Antibody mutations against a PqqD family protein

The target is a PqqD family protein from Priestia: MKQFIRNQDMEAVQLDSEWVILNTEAYTVTKINELGGCCWSLLENPCTIPSLIKSLQTDYHIEDELSFEDMESFLSELIKYGLIDYAN

The starting antibody Fv, numbered sequentially along each chain: VH: QVQLVQSGAEVKKPGSSVKVSCKASGGTLSNYVISWVRQAPGQGLEYLGYIVFINGFARYNQKFKGRVTITADKSTSTAYMELSSLRSEDTAVYYCARGGGIGTLDWGFDYWGQGTMVTVSS VL: DVVMTQSPLSLPVTLGQPASISCRSSQSNGKFNILAYLYWFQQRPGQSPRRLIYKVSNRDSGVPDRFSGSGSGTDFTLKISRVEAEDVGVYYCMQDLQNRFTFGQGTKLEIK

The predicted pose of the binder on its target:
């Protein structure tokens, strides 16, 4: 199963309910919503999609139903923008 | 107050290249992003790409895939946009624009150059 | 890629009456989102574009308070409370999504 990890050279700050991620090398700015920001925090270490969903439910107490497909789509966008990569 | 002054109008043949300049007057670009936008006659605005002036990092609209090159000359406070393999569809006014400073996280095109008409005809 | 759709494309308005322009993003809207900011520009005949609104609802310096921006998610609106003769021109929205900028097709505002 694929593992994901965030790339280096990122500075992140939470402003209200939004996360702002600055790529300090490319000077690009990516804004993500609160739930996406929780994923970003967890990706400090290698994670699979099932482990991310479980961690959101246990560590962040998210009671919503979280779709594997929604998470996969979001992570694919983060890879496209150079914010995360495959760990393996 | 910063003004962006662009090079003059150009007439080009298909297959050639054009390089448009954008020079800051009354200030510096060193902490800013410079973007390029074009407008074909009677058409809307189309984004081409940007350059981070201080380090030369450039990023492009994928639509132009290898045809556009954006560079900067810090000694003259000038940005350049070069479009290669010109086609008649590239006939447009080409604008440069500046965002807010890098530290503001607002790159949304607050100052615009006067535009440079590029005509591509056989 | 993202498409920004403006409505209407042509907007004839009687002087002194309100005007409203909508802008819609084709980006998906789920539980995990990369967020976008929206900007509005005015282009008067024969002139370069001028920024009116940044980050959805903030007016630039020197922009009259009859202009207002609003919206969230994928749906955004520019309103002019009372149209004046100098408001003639083309209005563009632009989405900033991870420093990828996409313009709407423009709305031509004319006085009837």

All structures and binding changes here are a model's predictions for each mutant, not measurements.

Heavy phenylalanine 57 rests on target Ala26, and light asparagine 33 hydrogen-bonds through its backbone to target Asn33. Does mutating phenylalanine 57 to leucine and asparagine 33 to valine disrupt association? No, predicted association is essentially unaffected, and the starting design stays. Heavy Leu57 also reaches target Glu25, while light Val33 keeps the backbone bonds, which apparently do not require asparagine.

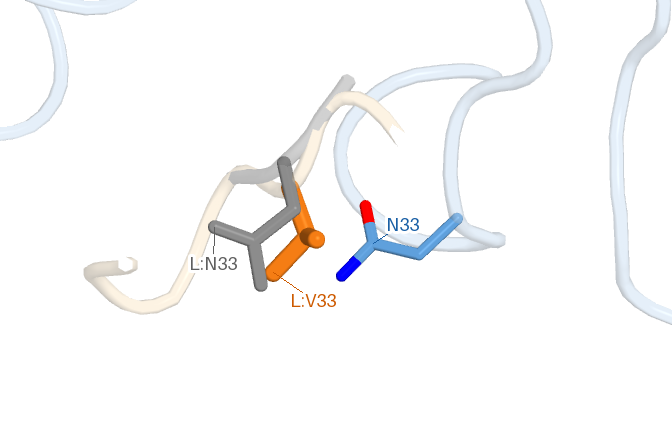
Light asparagine 33 (gray) to valine (orange), beside target Asn33 (blue). Here and below, any dashes link polar atoms that lie close in one sampled model; the text goes by what most predictions agree on, which may be fewer bonds.

Heavy arginine 59 lies against target Thr28. Does changing it to glutamine, with backbone-bonded light asparagine 33 to threonine, raise binding? It doesn't; predicted binding is flat, and neither mutation is kept. Heavy Gln59 only grazes target Thr28 and light Thr33 preserves the backbone bonds, suggesting that the arginine's contact matters little.

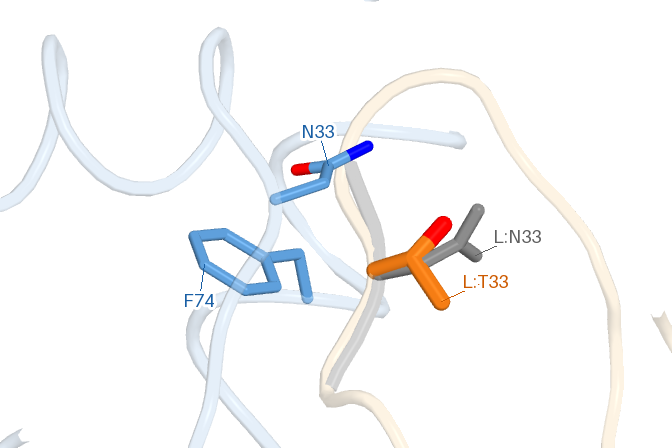
Light asparagine 33 to threonine, with target Asn33 and Phe74.

Heavy asparagine 55 touches target Tyr27. Will the target be bound less tightly after it becomes aspartate, alongside light asparagine 33 to valine? Yes, far less tightly in the model. Heavy Asp55 gains a hydrogen bond to target Tyr27, but heavy Ile102 loses that ring. Since the valine was tolerated earlier, suspicion falls on the aspartate, whose charge may suit the neighborhood of target Glu25 poorly.

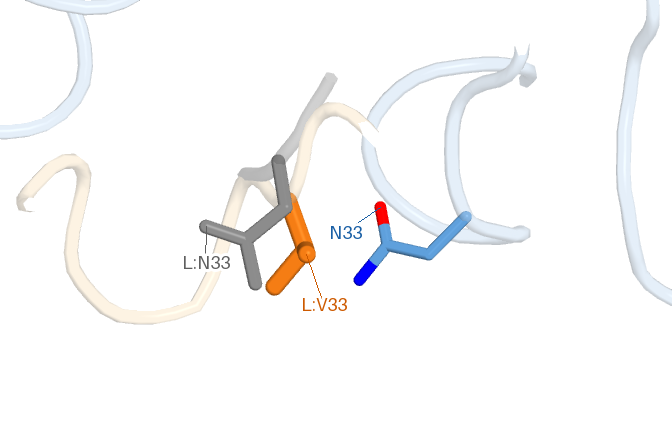
Light asparagine 33 to valine, next to target Asn33.

Light asparagine 99 touches target Thr28 and bonds to the backbone of target Val29, while light arginine 100 leans on target Tyr81. Does mutating asparagine 99 to tyrosine and arginine 100 to isoleucine disrupt association? Yes, predicted association is severely disrupted. Light Tyr99 only brushes target Val29, and light Ile100 makes no lasting contact. The bulky ring may fit poorly, though the two effects cannot be separated.

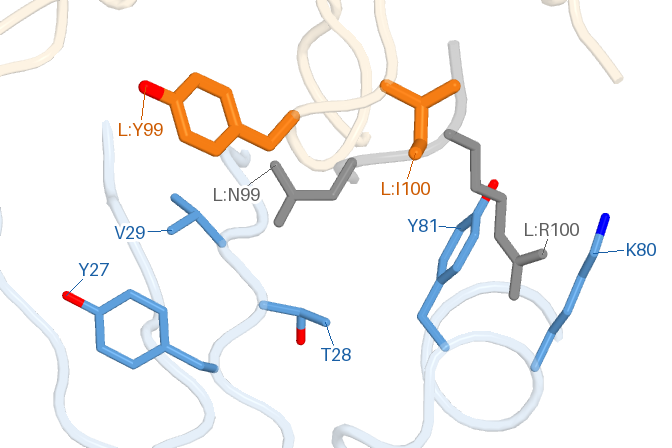
Light asparagine 99 to tyrosine and arginine 100 to isoleucine, with target Thr28, Val29 and Tyr81.

Heavy tryptophan 107 contacts target Tyr27, while heavy glycine 103 has no steady partner. Does mutating glycine 103 to aspartate and tryptophan 107 to phenylalanine raise binding? It does in the prediction, and this mutant becomes the best design so far. Heavy Phe107 spans target Tyr27, Thr28 and Val29, and heavy Val33, Tyr50 and Val52 gain contacts at target Ala26 and Tyr27. The smaller ring may seat better, although heavy Asp103, still without a partner, could contribute indirectly.

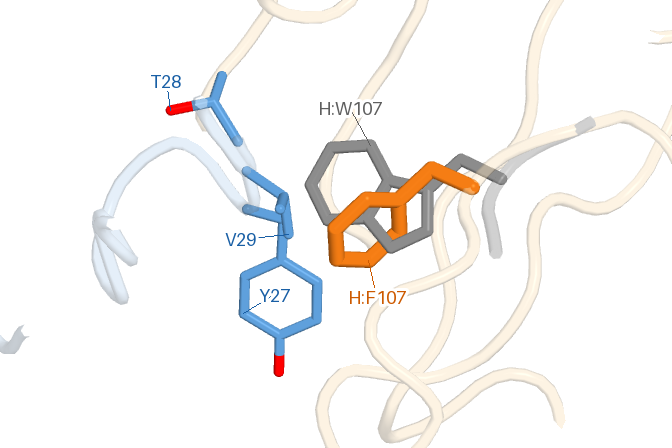
Heavy tryptophan 107 to phenylalanine, with target Tyr27, Thr28 and Val29.

Light isoleucine 34 sits against target Glu77, Leu78 and Tyr81, next to backbone-bonded light asparagine 33. Will the target be bound less tightly after mutating asparagine 33 to aspartate and isoleucine 34 to asparagine? Yes, far less tightly, the model predicts. The antibody shifts, and both new residues merely skim the target. Losing the backbone pairing together with a nonpolar contact on the target helix probably unseats this loop.

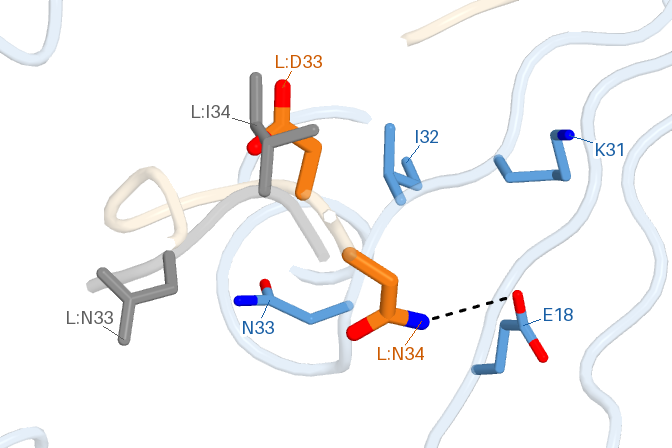
Light asparagine 33 to aspartate and isoleucine 34 to asparagine, with the old binder overlaid on the new pose, near target Glu18, Lys31, Ile32 and Asn33.

Light glutamine 98 hydrogen-bonds to target Thr30 and touches target Thr28 and Tyr81; heavy phenylalanine 57 covers target Ala26. Does mutating glutamine 98 to methionine and phenylalanine 57 to glutamate disrupt association? Yes, predicted association is disrupted. Light Met98 reaches target Leu83 but gives up the hydrogen bond, and heavy Glu57 lies near target Glu25. Both the lost bond and repulsion between like charges are plausible costs.

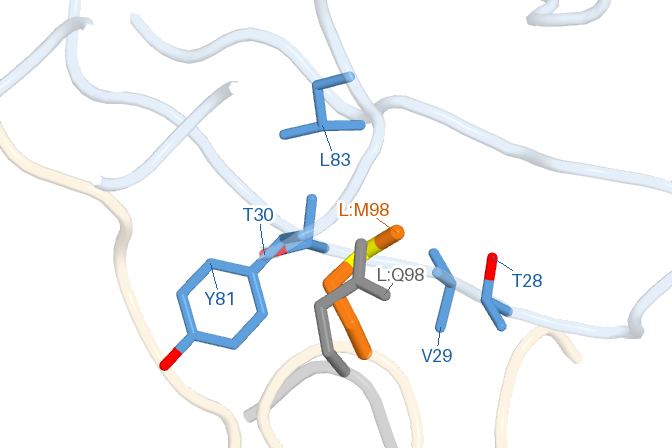
Light glutamine 98 to methionine, with target Thr28, Thr30, Tyr81 and Leu83.

Heavy phenylalanine 107 lies across target Tyr27 to Val29, and light glycine 30 grazes target Asn33. Does mutating phenylalanine 107 to glutamate and glycine 30 to tyrosine raise binding? It doesn't; it lowers predicted binding. Heavy Glu107 holds no steady contact, and light Tyr30 only brushes target Asn33, Asp70 and Ser73. A carboxylate is probably a poor substitute for the ring's broad nonpolar face.

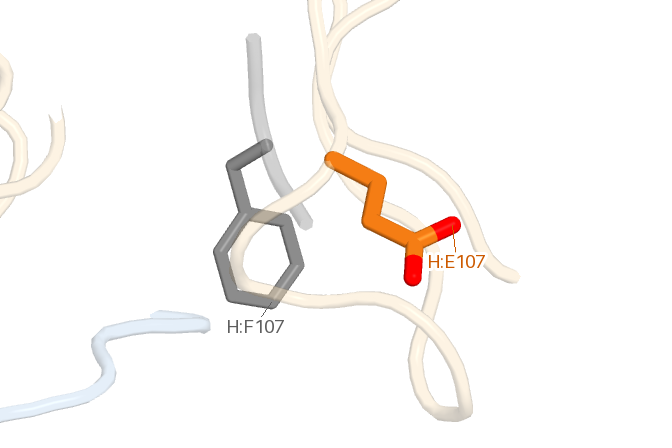
Heavy phenylalanine 107 to glutamate, with the old binder overlaid on the new pose and no target residue near enough to draw.

Heavy asparagine 31 scarcely meets target Tyr27, while light arginine 100 rests on target Tyr81. Will the target be bound less tightly after mutating asparagine 31 to isoleucine and arginine 100 to threonine? No, about equally tightly by prediction, and neither is adopted. Heavy Ile31 stays peripheral and light Thr100 loses target Tyr81, so the arginine's contact seems dispensable here.

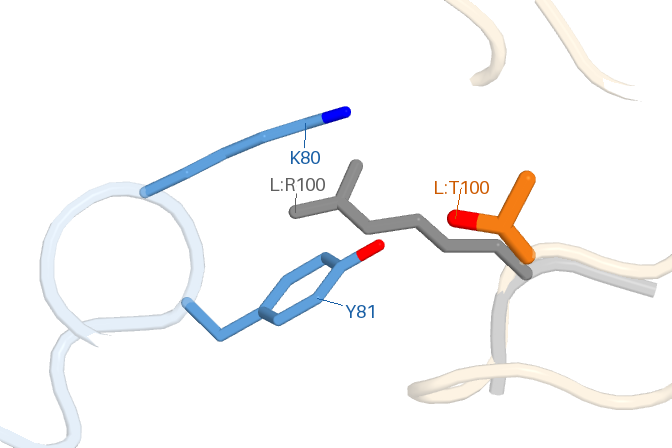
Light arginine 100 to threonine, with target Lys80 and Tyr81.

The next mutant changes heavy phenylalanine 107, on target Tyr27 to Val29, to tyrosine, and light arginine 100, on target Tyr81, to leucine. Does this disrupt association? Yes, modelled association is weaker. Heavy Tyr107 misses target Thr28, light Leu100 finds no steady partner, and several other heavy-chain contacts vanish. Since losing the arginine was just tolerated, the added hydroxyl may be responsible, though the leucine is not ruled out.

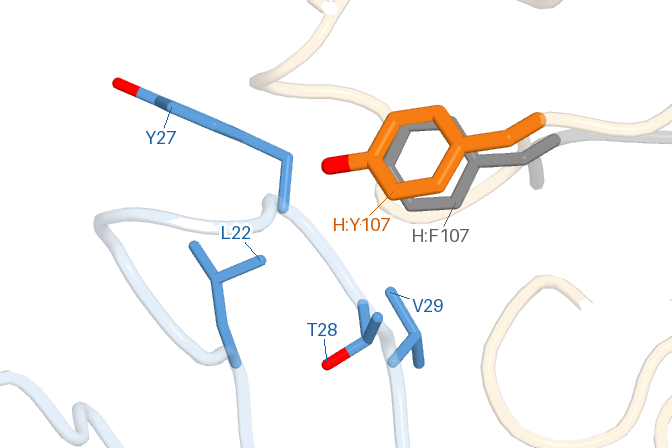
Heavy phenylalanine 107 to tyrosine, with target Leu22, Tyr27, Thr28 and Val29.

Light asparagine 99 now bonds to the backbone of target Tyr27 and touches target Thr28, with light arginine 100 still on target Tyr81. Does mutating asparagine 99 to leucine and arginine 100 to phenylalanine raise binding? It doesn't; predicted binding falls. Light Leu99 touches target Tyr27 and Thr28 without the bond, light Phe100 makes no lasting contact, and heavy Phe107 loses target Thr28. The leucine may crowd this stretch of the target.

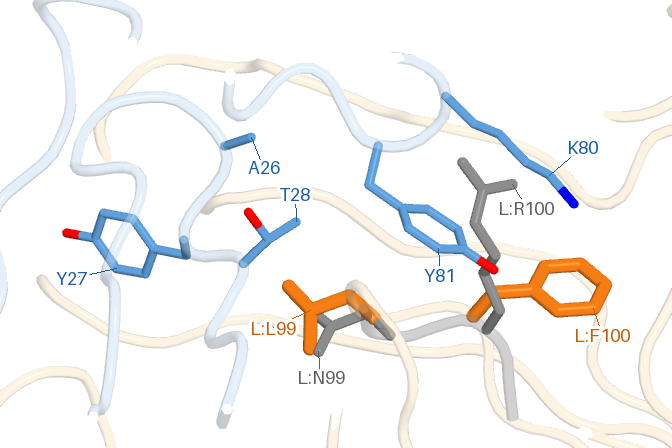
Light asparagine 99 to leucine and arginine 100 to phenylalanine, with target Tyr27, Thr28 and Tyr81.

Will the target be bound less tightly after mutating heavy phenylalanine 57, on target Ala26, to glutamate, and light glutamine 98, bonded to target Thr30, to tyrosine? Yes, it is predicted to be bound far less tightly. Heavy Glu57 again approaches target Glu25, and light Tyr98 touches target Thr30, Glu77 and Tyr81 without the hydrogen bond. Only position 98 distinguishes this from the methionine mutant, so tyrosine appears the poorer fit, perhaps through its rigid bulk.

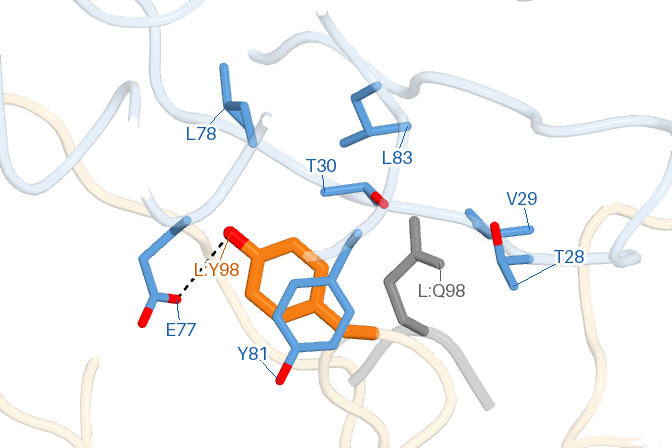
Light glutamine 98 to tyrosine, with target Thr30, Glu77 and Tyr81.

Light lysine 31 forms a salt bridge with target Asp64 and a backbone hydrogen bond to target Asn33; light leucine 97 touches target Tyr81. Does mutating lysine 31 to serine and leucine 97 to isoleucine disrupt association? No, predicted association is promoted, and both join the best design so far. Light Ser31 keeps the backbone bond and trades the salt bridge for a hydrogen bond to target Asp70, while light Ile97 stays on target Tyr81. A short polar side chain may be easier to hold in place than lysine, but either mutation could supply the gain.

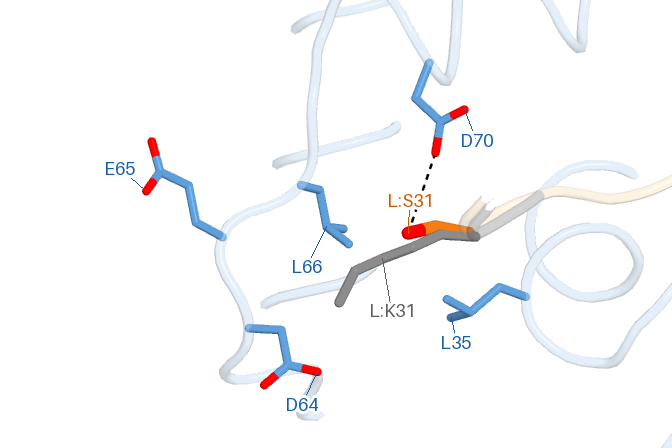
Light lysine 31 to serine, with target Asp64 and Asp70.

Light asparagine 33 pairs with the backbone of target Asn33, and light asparagine 99 bonds to that of target Tyr27. Does mutating asparagine 33 to glutamine and asparagine 99 to alanine raise binding? It does, according to the model, and both are carried forward. Light Gln33 keeps the pairing and also lies against target Asn33. Light Ala99 makes little contact, but its neighbors Gln98 and Arg100 gain hydrogen bonds to the target backbone at Val29 and Lys80. The small alanine may let its loop settle closer, though the glutamine may share the credit.

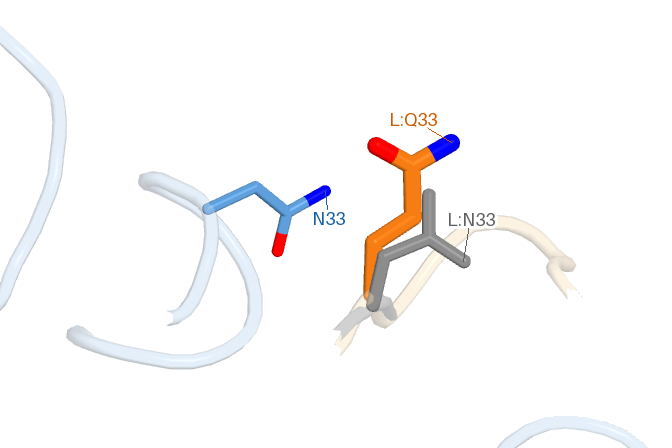
Light asparagine 33 to glutamine, with target Asn33.

Heavy valine 52 touches target Ala26 and Tyr27. Light leucine 35 nestles among target Glu18, Lys31, Ile32 and Asn33, pairing backbones with that lysine. Will the target be bound less tightly after mutating valine 52 to tyrosine and leucine 35 to methionine? Yes, far less tightly in the prediction. Light Met35 keeps the same contacts, but heavy Tyr52 loses target Ala26 and heavy Phe107 loses target Thr28. The tyrosine may be too large, although contacts also form elsewhere and the size of the drop is unexplained.

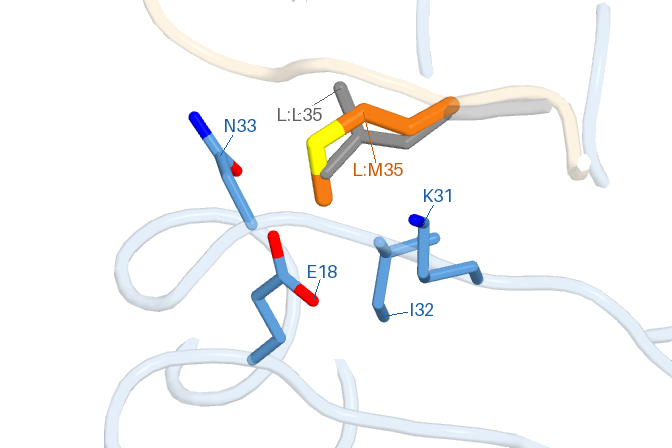
Light leucine 35 to methionine, with target Glu18, Lys31, Ile32 and Asn33.

The best design overall carries heavy Asp103 and Phe107 with light Ser31, Gln33, Ile97 and Ala99. Its interface is confidently modelled, and it is predicted to bind far better than the start.

Its sequence is: VH: QVQLVQSGAEVKKPGSSVKVSCKASGGTLSNYVISWVRQAPGQGLEYLGYIVFINGFARYNQKFKGRVTITADKSTSTAYMELSSLRSEDTAVYYCARGGGIDTLDFGFDYWGQGTMVTVSS VL: DVVMTQSPLSLPVTLGQPASISCRSSQSNGSFQILAYLYWFQQRPGQSPRRLIYKVSNRDSGVPDRFSGSGSGTDFTLKISRVEAEDVGVYYCMQDIQARFTFGQGTKLEIK

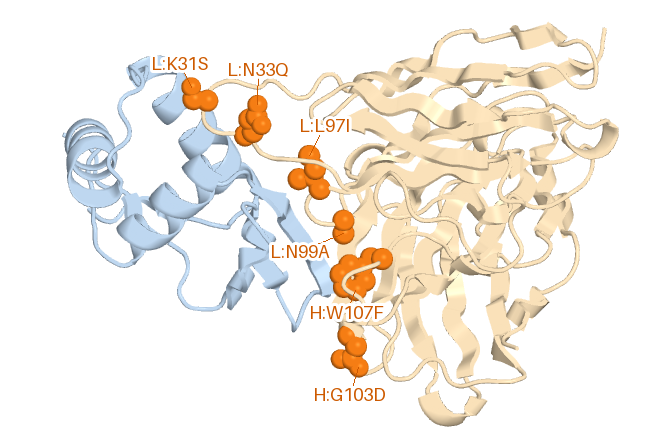
The final complex, with the target pale blue, the binder pale orange and the mutated side chains as orange spheres.

The predictions favor a light chain that pairs its backbone at positions 33 and 35 with target Asn33 and Lys31, while setting nonpolar side chains against the target's helices. Light Ile34 meets target Phe74, Leu78 and Tyr81, and light Phe32, never mutated, lies among target Leu35, Leu56, Met71 and Phe74. Light position 33 accepts several neutral side chains. The favored combination also has serine at light 31, a hydrogen-bonding glutamine at light 98 and a small residue at light 99.

On the heavy chain, they favor nonpolar cover for target Leu22 and Ala26 to Val29, with phenylalanine at 107 supported by Val52, Ile102 and Leu105. Best avoided, although each was tried only alongside another mutation, are acidic residues at heavy 55 and 57, glutamate or tyrosine at heavy 107, a polar residue at light 34, and bulky replacements at heavy 52 or light 98 and 99.